# A nanobody against a TfoX/Sxy family protein

The target is a TfoX/Sxy family protein from an Alphaproteobacteria bacterium.

Target sequence: MPVSADFRDHLLDQLEPLGPVSARRMFGGAGLYYGSVMFALLINDVMYLKTNEASQDNFEAAGTEPFSYQRGDKQQALKTLWRVPDEVMDDSDDLLSWSRTAVDAALAASRAKSKSSKKKS

Starting nanobody, numbered sequentially along the chain: EVQLVESGGGTVQPGGSLRLSCEVSGTISDILESGWDRQAPGKQRELVATILDNGSTEYADSVKGRFAISRDKDKNTVYLEMNNLKPEDTAVYYCDVFAVGSDSGSLRLSWGQGTQVTVSS

Predicted structure:
């Protein structure tokens, strides 16, 4: 699914205050990066933001959904990457705020060692 | 492109333990989700465990409490620790990643060739 240049470029302009934000075109979409760390995914002109535990509550309250992909015969939800609500997309201050939180979540995930041994289900 | 090589399979008695490893290499930029699937003879491939880039894990009900997935980001390796193994765990185990490929920028799910686990008395 392609992403339009207008959508991508508009978001880059809106997010300039975050700092070193860039877009990397992908077949099927684009990724938005803070430095070398991806914090957003653009698919079919829909924006998904990286989340942490606290920020996921905001997406759930707004009634959005996580990005999902086909895995075998099932849809697999990617629960660290959620669709941005239309209300947030329409408000530059909110978009910047939610995106700043996504950058923080992505940086934290990038720095953390994966320690599933501490999470017993 | 993306290469996944599983190891650590073998034959064990019921109640035994094994640790599977999956080394991930090639042209990848961002791994969003890693996991393990398995396929027993005559059965469909089923999801066993997944781990997200923030360390969150999910397990199939049939393995919950017995298996543990983990990831070493420095080694680009995904592990599956399997304890209290049962005959019904006999299968070929495949590791997988859902990732952005750096060579084409495509977002895709990739699998390895698999490693055999056999649980028999």
């Amino acid at each position: 699914m392609p992403v339009s240049a207008d959508f991508r470029d508009h978001l880059l302009d809106q997010l300039e205050p975050l700092g070193p934000v860039s877009a990397r075109r992908m077949f099927g979409g684009a990724g938005l990066y803070y430095g070398s760390v991806m914090f957003a995914l653009l698919i079919n002109d829909v924006m998904y933001l990286k989340t942490n535990e606290a920020s996921q509550d905001n997406f759930e309250a707004a009634g959005t959904e996580p990005f999902s992909y086909q895995r075998g015969d099932k849809q697999q939800a990617l629960k660290t990457l959620w669709r941005v609500p239309d209300e947030v997309m329409d408000d530059s201050d909110d978009l910047l705020s939610w995106s700043r939180t996504a950058v923080d979540a992505a940086l934290a995930a990038s720095r953390a060692k994966s320690k599933s041994s501490k999470k017993k289900s | 492109e993306v290469q996944l090589v599983e190891s650590g399979g073998g034959t064990v008695q019921p109640g035994g333990s094994l640790r599977l490893s999956c080394e991930v290499s090639g042209t990848i930029s961002d791994i969003l989700e890693s996991g393990w699937d398995r396929q027993a003879p005559g059965k469909q491939r089923e999801l066993v465990a997944t781990i997200l880039d923030n360390g969150s894990t999910e397990y199939a009900d049939s393995v919950k409490g017995r298996f543990a997935i983990s990831r070493d980001k420095d080694k680009n390796t995904v592990y599956l620790e399997m304890n209290n193994l049962k005959p019904e765990d006999t299968a070929v185990y495949y590791c997988d990643v859902f990732a952005v490929g750096s060579d084409s920028g495509s977002l895709r799910l990739s699998w390895g060739q698999g490693t055999q686990v056999t649980v028999s008395s």

All structures and binding effects described here are computed, and none has been measured.

## CDR2 and CDR3

The first variant carries p.Ser56Arg in CDR2, and predicted binding is improved. The serine has no steady partner, whereas the arginine lies against target Glu53, forms a salt bridge with it and hydrogen-bonds to target Gln56. A long, positive side chain seems to reach an acidic site that serine cannot. This variant becomes the incumbent, the best design so far and the base for further swaps.

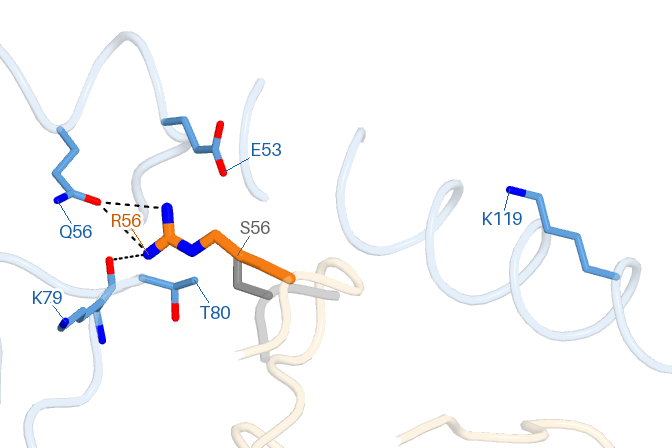
The p.Ser56Arg swap, with the old side chain gray, the new one orange, and target Glu53, Gln56, Lys79, Thr80 and Lys119 blue. Each close-up shows one of several predicted models, with close polar atoms joined by dashes; the discussion ignores those that don't recur across predictions.

With p.Phe98Leu in CDR3, predicted affinity falls sharply. Binder Phe98 nestles against target Phe67, Tyr69 and Leu78, a hydrophobic patch well suited to an aromatic ring. The leucine variant cannot be placed reliably on the target, so lost ring packing is only a plausible explanation.

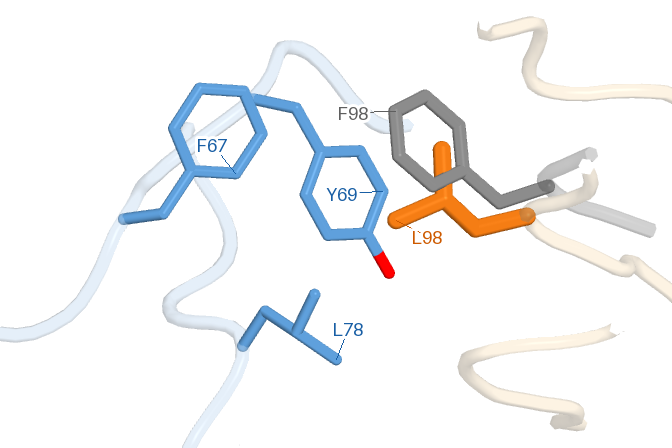
The p.Phe98Leu swap beside target Phe67, Tyr69 and Leu78.

In CDR2, p.Thr50Glu is predicted to weaken binding greatly. The threonine only grazes target Arg71 and Gln76, and no dependable binding mode emerges for the glutamate. An acid near an arginine looks attractive, but binder Asp37 and Asp96 already pair with Arg71 in the starting design, so another carboxylate may bring crowding and repulsion.

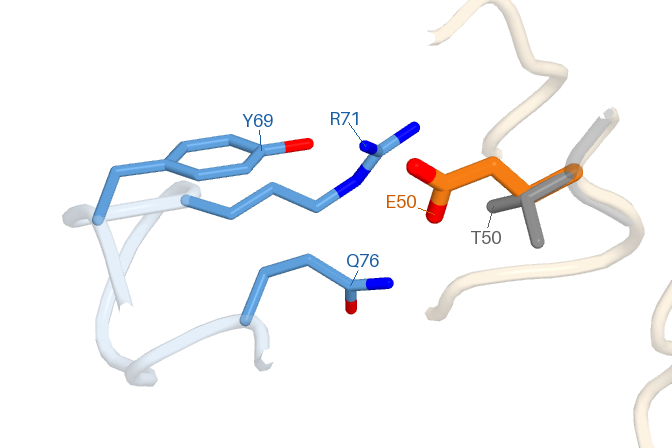
The p.Thr50Glu variant laid onto the incumbent's pose, with target Tyr69, Arg71 and Gln76.

The CDR3 swap p.Gly105Asp gives a large predicted loss. Binder Gly105 makes a main-chain hydrogen bond to the backbone of target Phe27, while the variant's position on the target is uncertain. Such a close approach may depend on glycine's small size or its freedom to adopt unusual backbone angles.

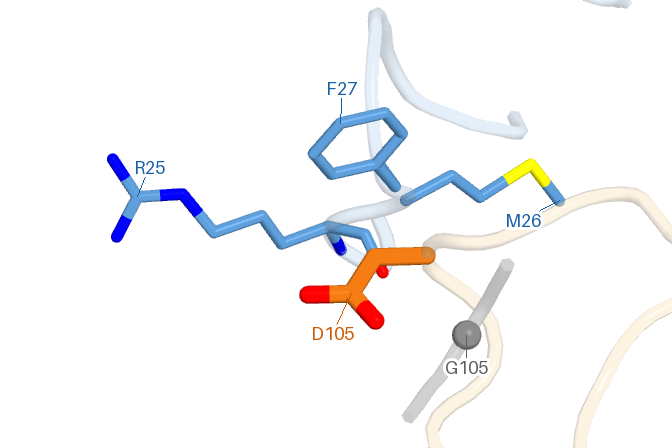
The p.Gly105Asp variant superposed on the incumbent's pose, with target Arg25, Met26 and Phe27.

Back in CDR2, p.Leu52Asn is predicted to strengthen binding. Asparagine rests on target Thr80 as leucine does, and the visible change is at nearby binder Asn54. That residue leaves target Ala109, settles against Thr80, and hydrogen-bonds to target Lys50 and the backbone of Thr51. The benefit is probably indirect, through a better-seated loop. Asn52 joins Arg56 in the incumbent.

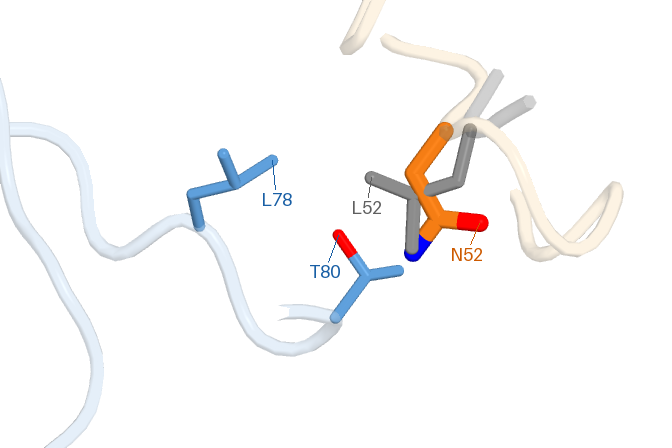
The p.Leu52Asn swap with target Leu78 and Thr80.

## Around target Tyr69

Predicted binding is greatly reduced by p.Phe98Trp in CDR3. Phenylalanine fits against target Phe67, Tyr69 and Leu78, but the tryptophan variant yields no trustworthy arrangement to inspect. Aromatic character alone appears insufficient, perhaps because the larger indole does not fit.

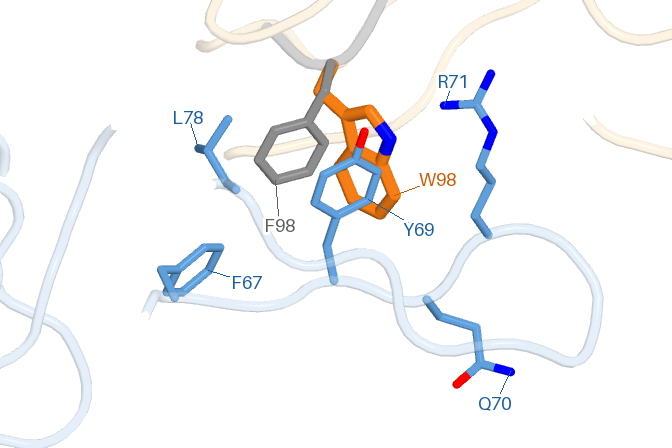
The p.Phe98Trp variant laid onto the incumbent's pose, with target Phe67, Tyr69, Gln70, Arg71 and Leu78.

Tried again, now alongside Asn52, p.Phe98Leu is predicted to impair binding. Leucine keeps contact with target Tyr69 but not with Phe67 or Leu78. Binder Glu33 also loses its hydrogen bond to target Gln76, and binder Leu107 parts from target Leu41. A new hydrogen bond from framework Lys73 to the backbone of target Ala109 apparently cannot compensate for an underfilled patch.

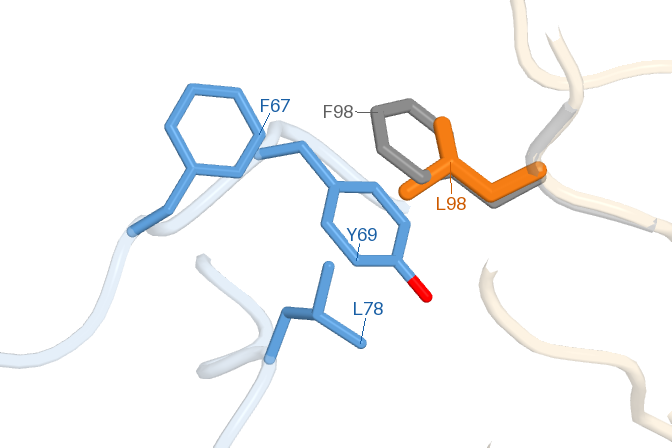
The p.Phe98Leu swap near target Phe67, Tyr69 and Leu78.

Further along CDR3, predicted affinity falls with p.Leu109Gln. The leucine lies across target Tyr69 and Arg71, whereas glutamine retains only Arg71. A polar amide is probably a poorer cover for the tyrosine ring than a branched hydrocarbon.

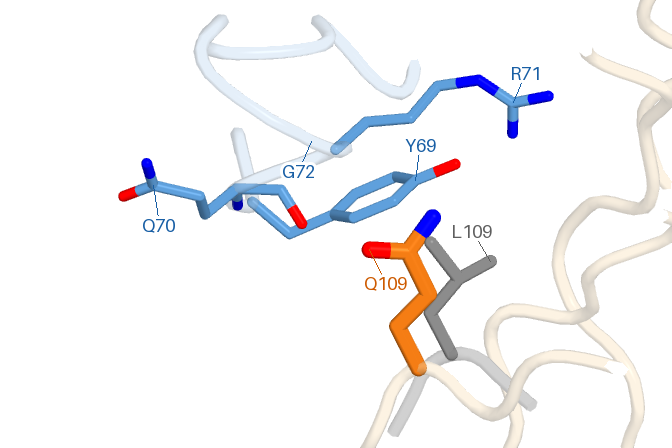
The p.Leu109Gln swap with target Tyr69, Gln70, Arg71 and Gly72.

## The CDR1 contacts

The charge reversal p.Glu33Lys brings a large predicted loss. The glutamate hydrogen-bonds to target Tyr69 and Gln76 and leans on Leu78. Lysine lies along Gln76 and Leu78 and bonds instead to the backbone of target Ala77. Elsewhere, binder Leu47 loses target Arg71 and binder Asn54 loses its bonds to target Lys50 and Thr51, although binder Lys73 gains the backbone bond to target Ala109. The site seems to need a hydrogen-bond acceptor, and replacing it may shift the wider interface.

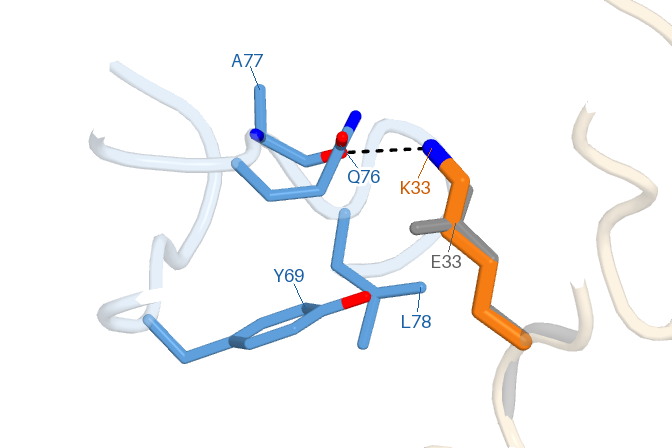
The p.Glu33Lys swap with target Tyr69, Gln76, Ala77 and Leu78.

In the same loop, p.Asp30Gly is predicted to weaken binding severely. The aspartate both rests against target Tyr33 and hydrogen-bonds to it, while glycine makes no lasting contact. CDR3 changes too: Phe98 loses target Leu78, and Leu107 trades target Phe67 for Ile43. Losing an anchor and loosening the loop could both contribute.

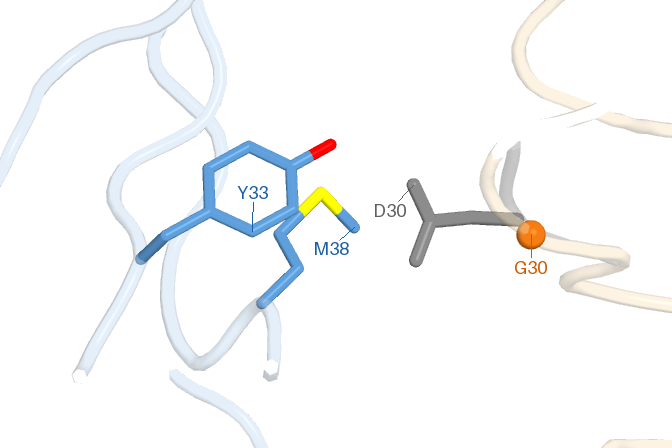
The p.Asp30Gly swap beside target Tyr33 and Met38.

## Around target Met26 and Lys50

With p.Leu107Ile in CDR3, predicted binding is reduced. Leucine spans target Met26, Leu41 and Phe67, and of these isoleucine reaches only Leu41. The two residues are alike in size and hydrophobicity, so the position of the branch probably matters.

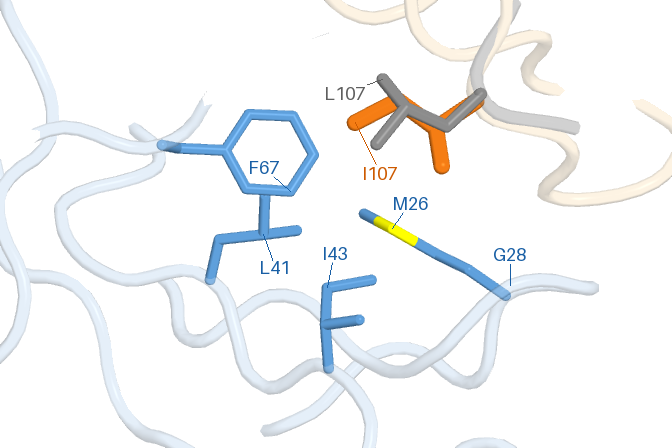
The p.Leu107Ile swap with target Met26, Gly28, Leu41, Ile43 and Phe67.

The CDR2 swap p.Asn54Ile is predicted to impair binding. Isoleucine preserves the packing against target Thr80 but cannot make the amide's hydrogen bonds to target Lys50 and the Thr51 backbone. A hydrocarbon likely leaves those polar groups poorly satisfied.

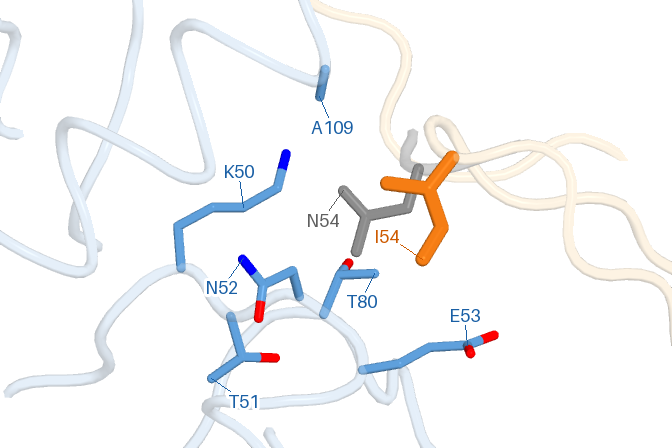
The p.Asn54Ile swap with target Lys50, Thr51, Asn52, Glu53, Thr80 and Ala109.

Predicted affinity falls steeply with p.Leu107Tyr in CDR3. Tyrosine gives up leucine's partners, target Met26, Leu41 and Phe67, and lies against target Gly28 and Ile43 instead. Taken with the isoleucine variant, this suggests a site that selects for leucine's particular shape.

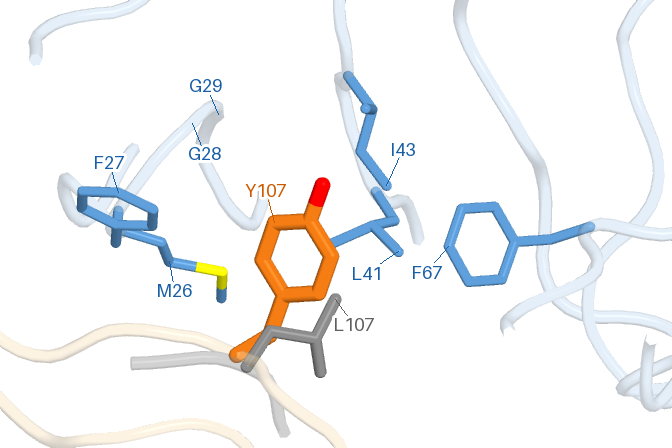
The p.Leu107Tyr swap with target Met26, Phe27, Gly28, Gly29, Leu41, Ile43 and Phe67.

Also in CDR3, p.Val100Ile gives a predicted gain. Valine touches target Met26, and isoleucine keeps that contact while extending to target Met38. Binder Lys73 also picks up the hydrogen bond to the backbone of target Ala109. The added carbon plausibly fills hydrophobic space between the flexible methionines. The incumbent now carries Ile100 with Asn52 and Arg56.

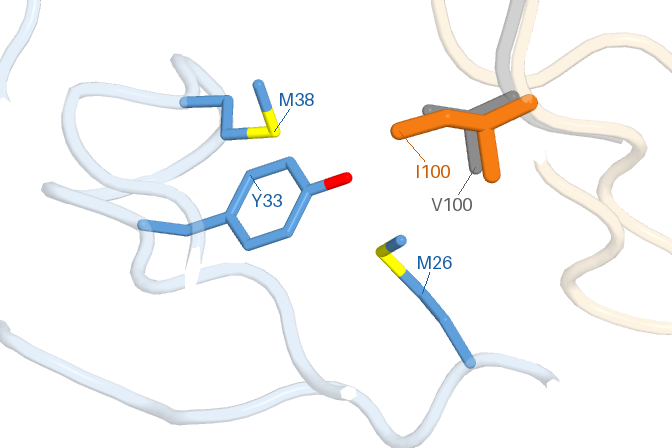
The p.Val100Ile swap with target Met26, Tyr33 and Met38.

With p.Asn54Asp in CDR2, predicted binding is essentially unchanged. Aspartate loses the hydrogen bonds to target Lys50 and Thr51 and only brushes target Thr51, Asn52 and Thr80, while binder Arg56 gains a bond to the backbone of target Lys79. That gain may compensate, or polarity may matter more here than any particular bond, which would also fit the isoleucine result. The incumbent keeps Asn54.

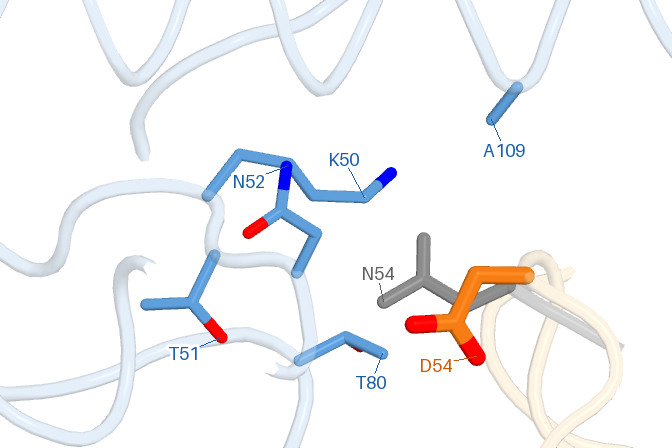
The p.Asn54Asp swap with target Lys50, Thr51, Asn52, Thr80 and Ala109.

## Along CDR3

In the Ile100 background, p.Phe98Leu again reduces predicted binding. Leucine holds target Tyr69 but loses Phe67 and Leu78, and binder Glu33 once more lets go of target Gln76. The added packing at binder position 100 does not appear to substitute for the ring.

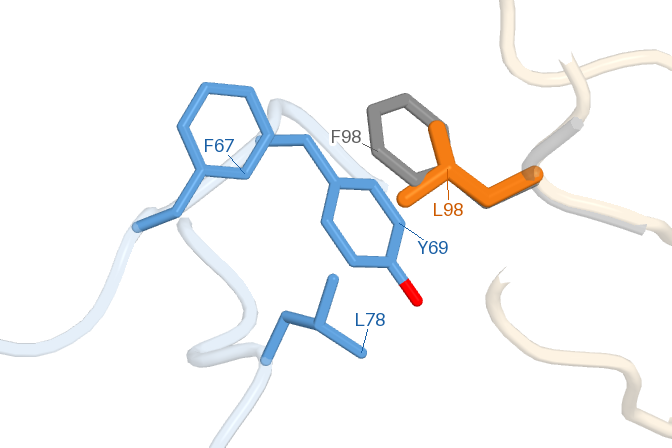
The p.Phe98Leu swap with target Phe67, Tyr69 and Leu78.

The swap p.Ser106Thr leaves predicted affinity about level. Serine and threonine both merely skim target Phe27, so the extra methyl seems to have little to engage. Binder Ile100 loses its contact with target Met38 at no evident cost, a caution against crediting that contact alone for the earlier gain. Ser106 stays.

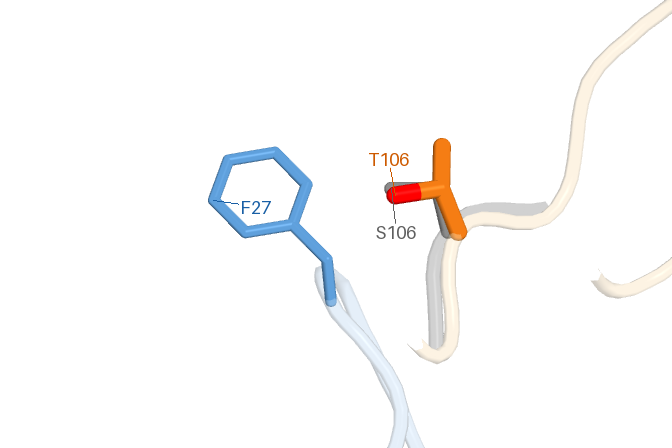
The p.Ser106Thr swap beside target Phe27.

## The whole interface

The best design combines p.Leu52Asn, p.Ser56Arg and p.Val100Ile. Its predicted binding is greatly improved over the start, though confidence in the modelled interface is only moderate.

Final nanobody: EVQLVESGGGTVQPGGSLRLSCEVSGTISDILESGWDRQAPGKQRELVATINDNGRTEYADSVKGRFAISRDKDKNTVYLEMNNLKPEDTAVYYCDVFAIGSDSGSLRLSWGQGTQVTVSS

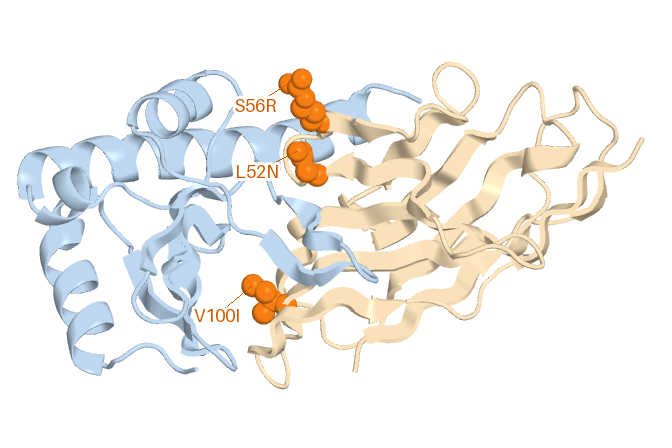
The final complex, with the target pale blue, the binder pale orange and the side chains that differ from the start as orange spheres.

The predictions favor a closely fitted hydrophobic CDR3. They prefer phenylalanine at 98 against target Phe67, Tyr69 and Leu78, leucine at 107 against target Met26, Leu41 and Phe67, leucine at 109 over target Tyr69, and isoleucine at 100 beside target Met26. Glycine is favored at 105, where the two backbones meet.

Around this core they favor matched polar groups. Binder Asp30 serves target Tyr33, binder Glu33 serves target Tyr69 and Gln76, and binder Arg56 pairs with target Glu53. CDR2 does best with asparagine at 52 and a small polar residue, asparagine or aspartate, at 54. The model also retains salt bridges from binder Asp37 and Asp96 to target Arg71 and from binder Glu58 to target Lys79, though no swap tests them.

On the binder, the predictions argue against resizing Phe98, reshaping Leu107, making 109 polar or 54 hydrophobic, removing or reversing the CDR1 acids, and adding acids at 50 or 105.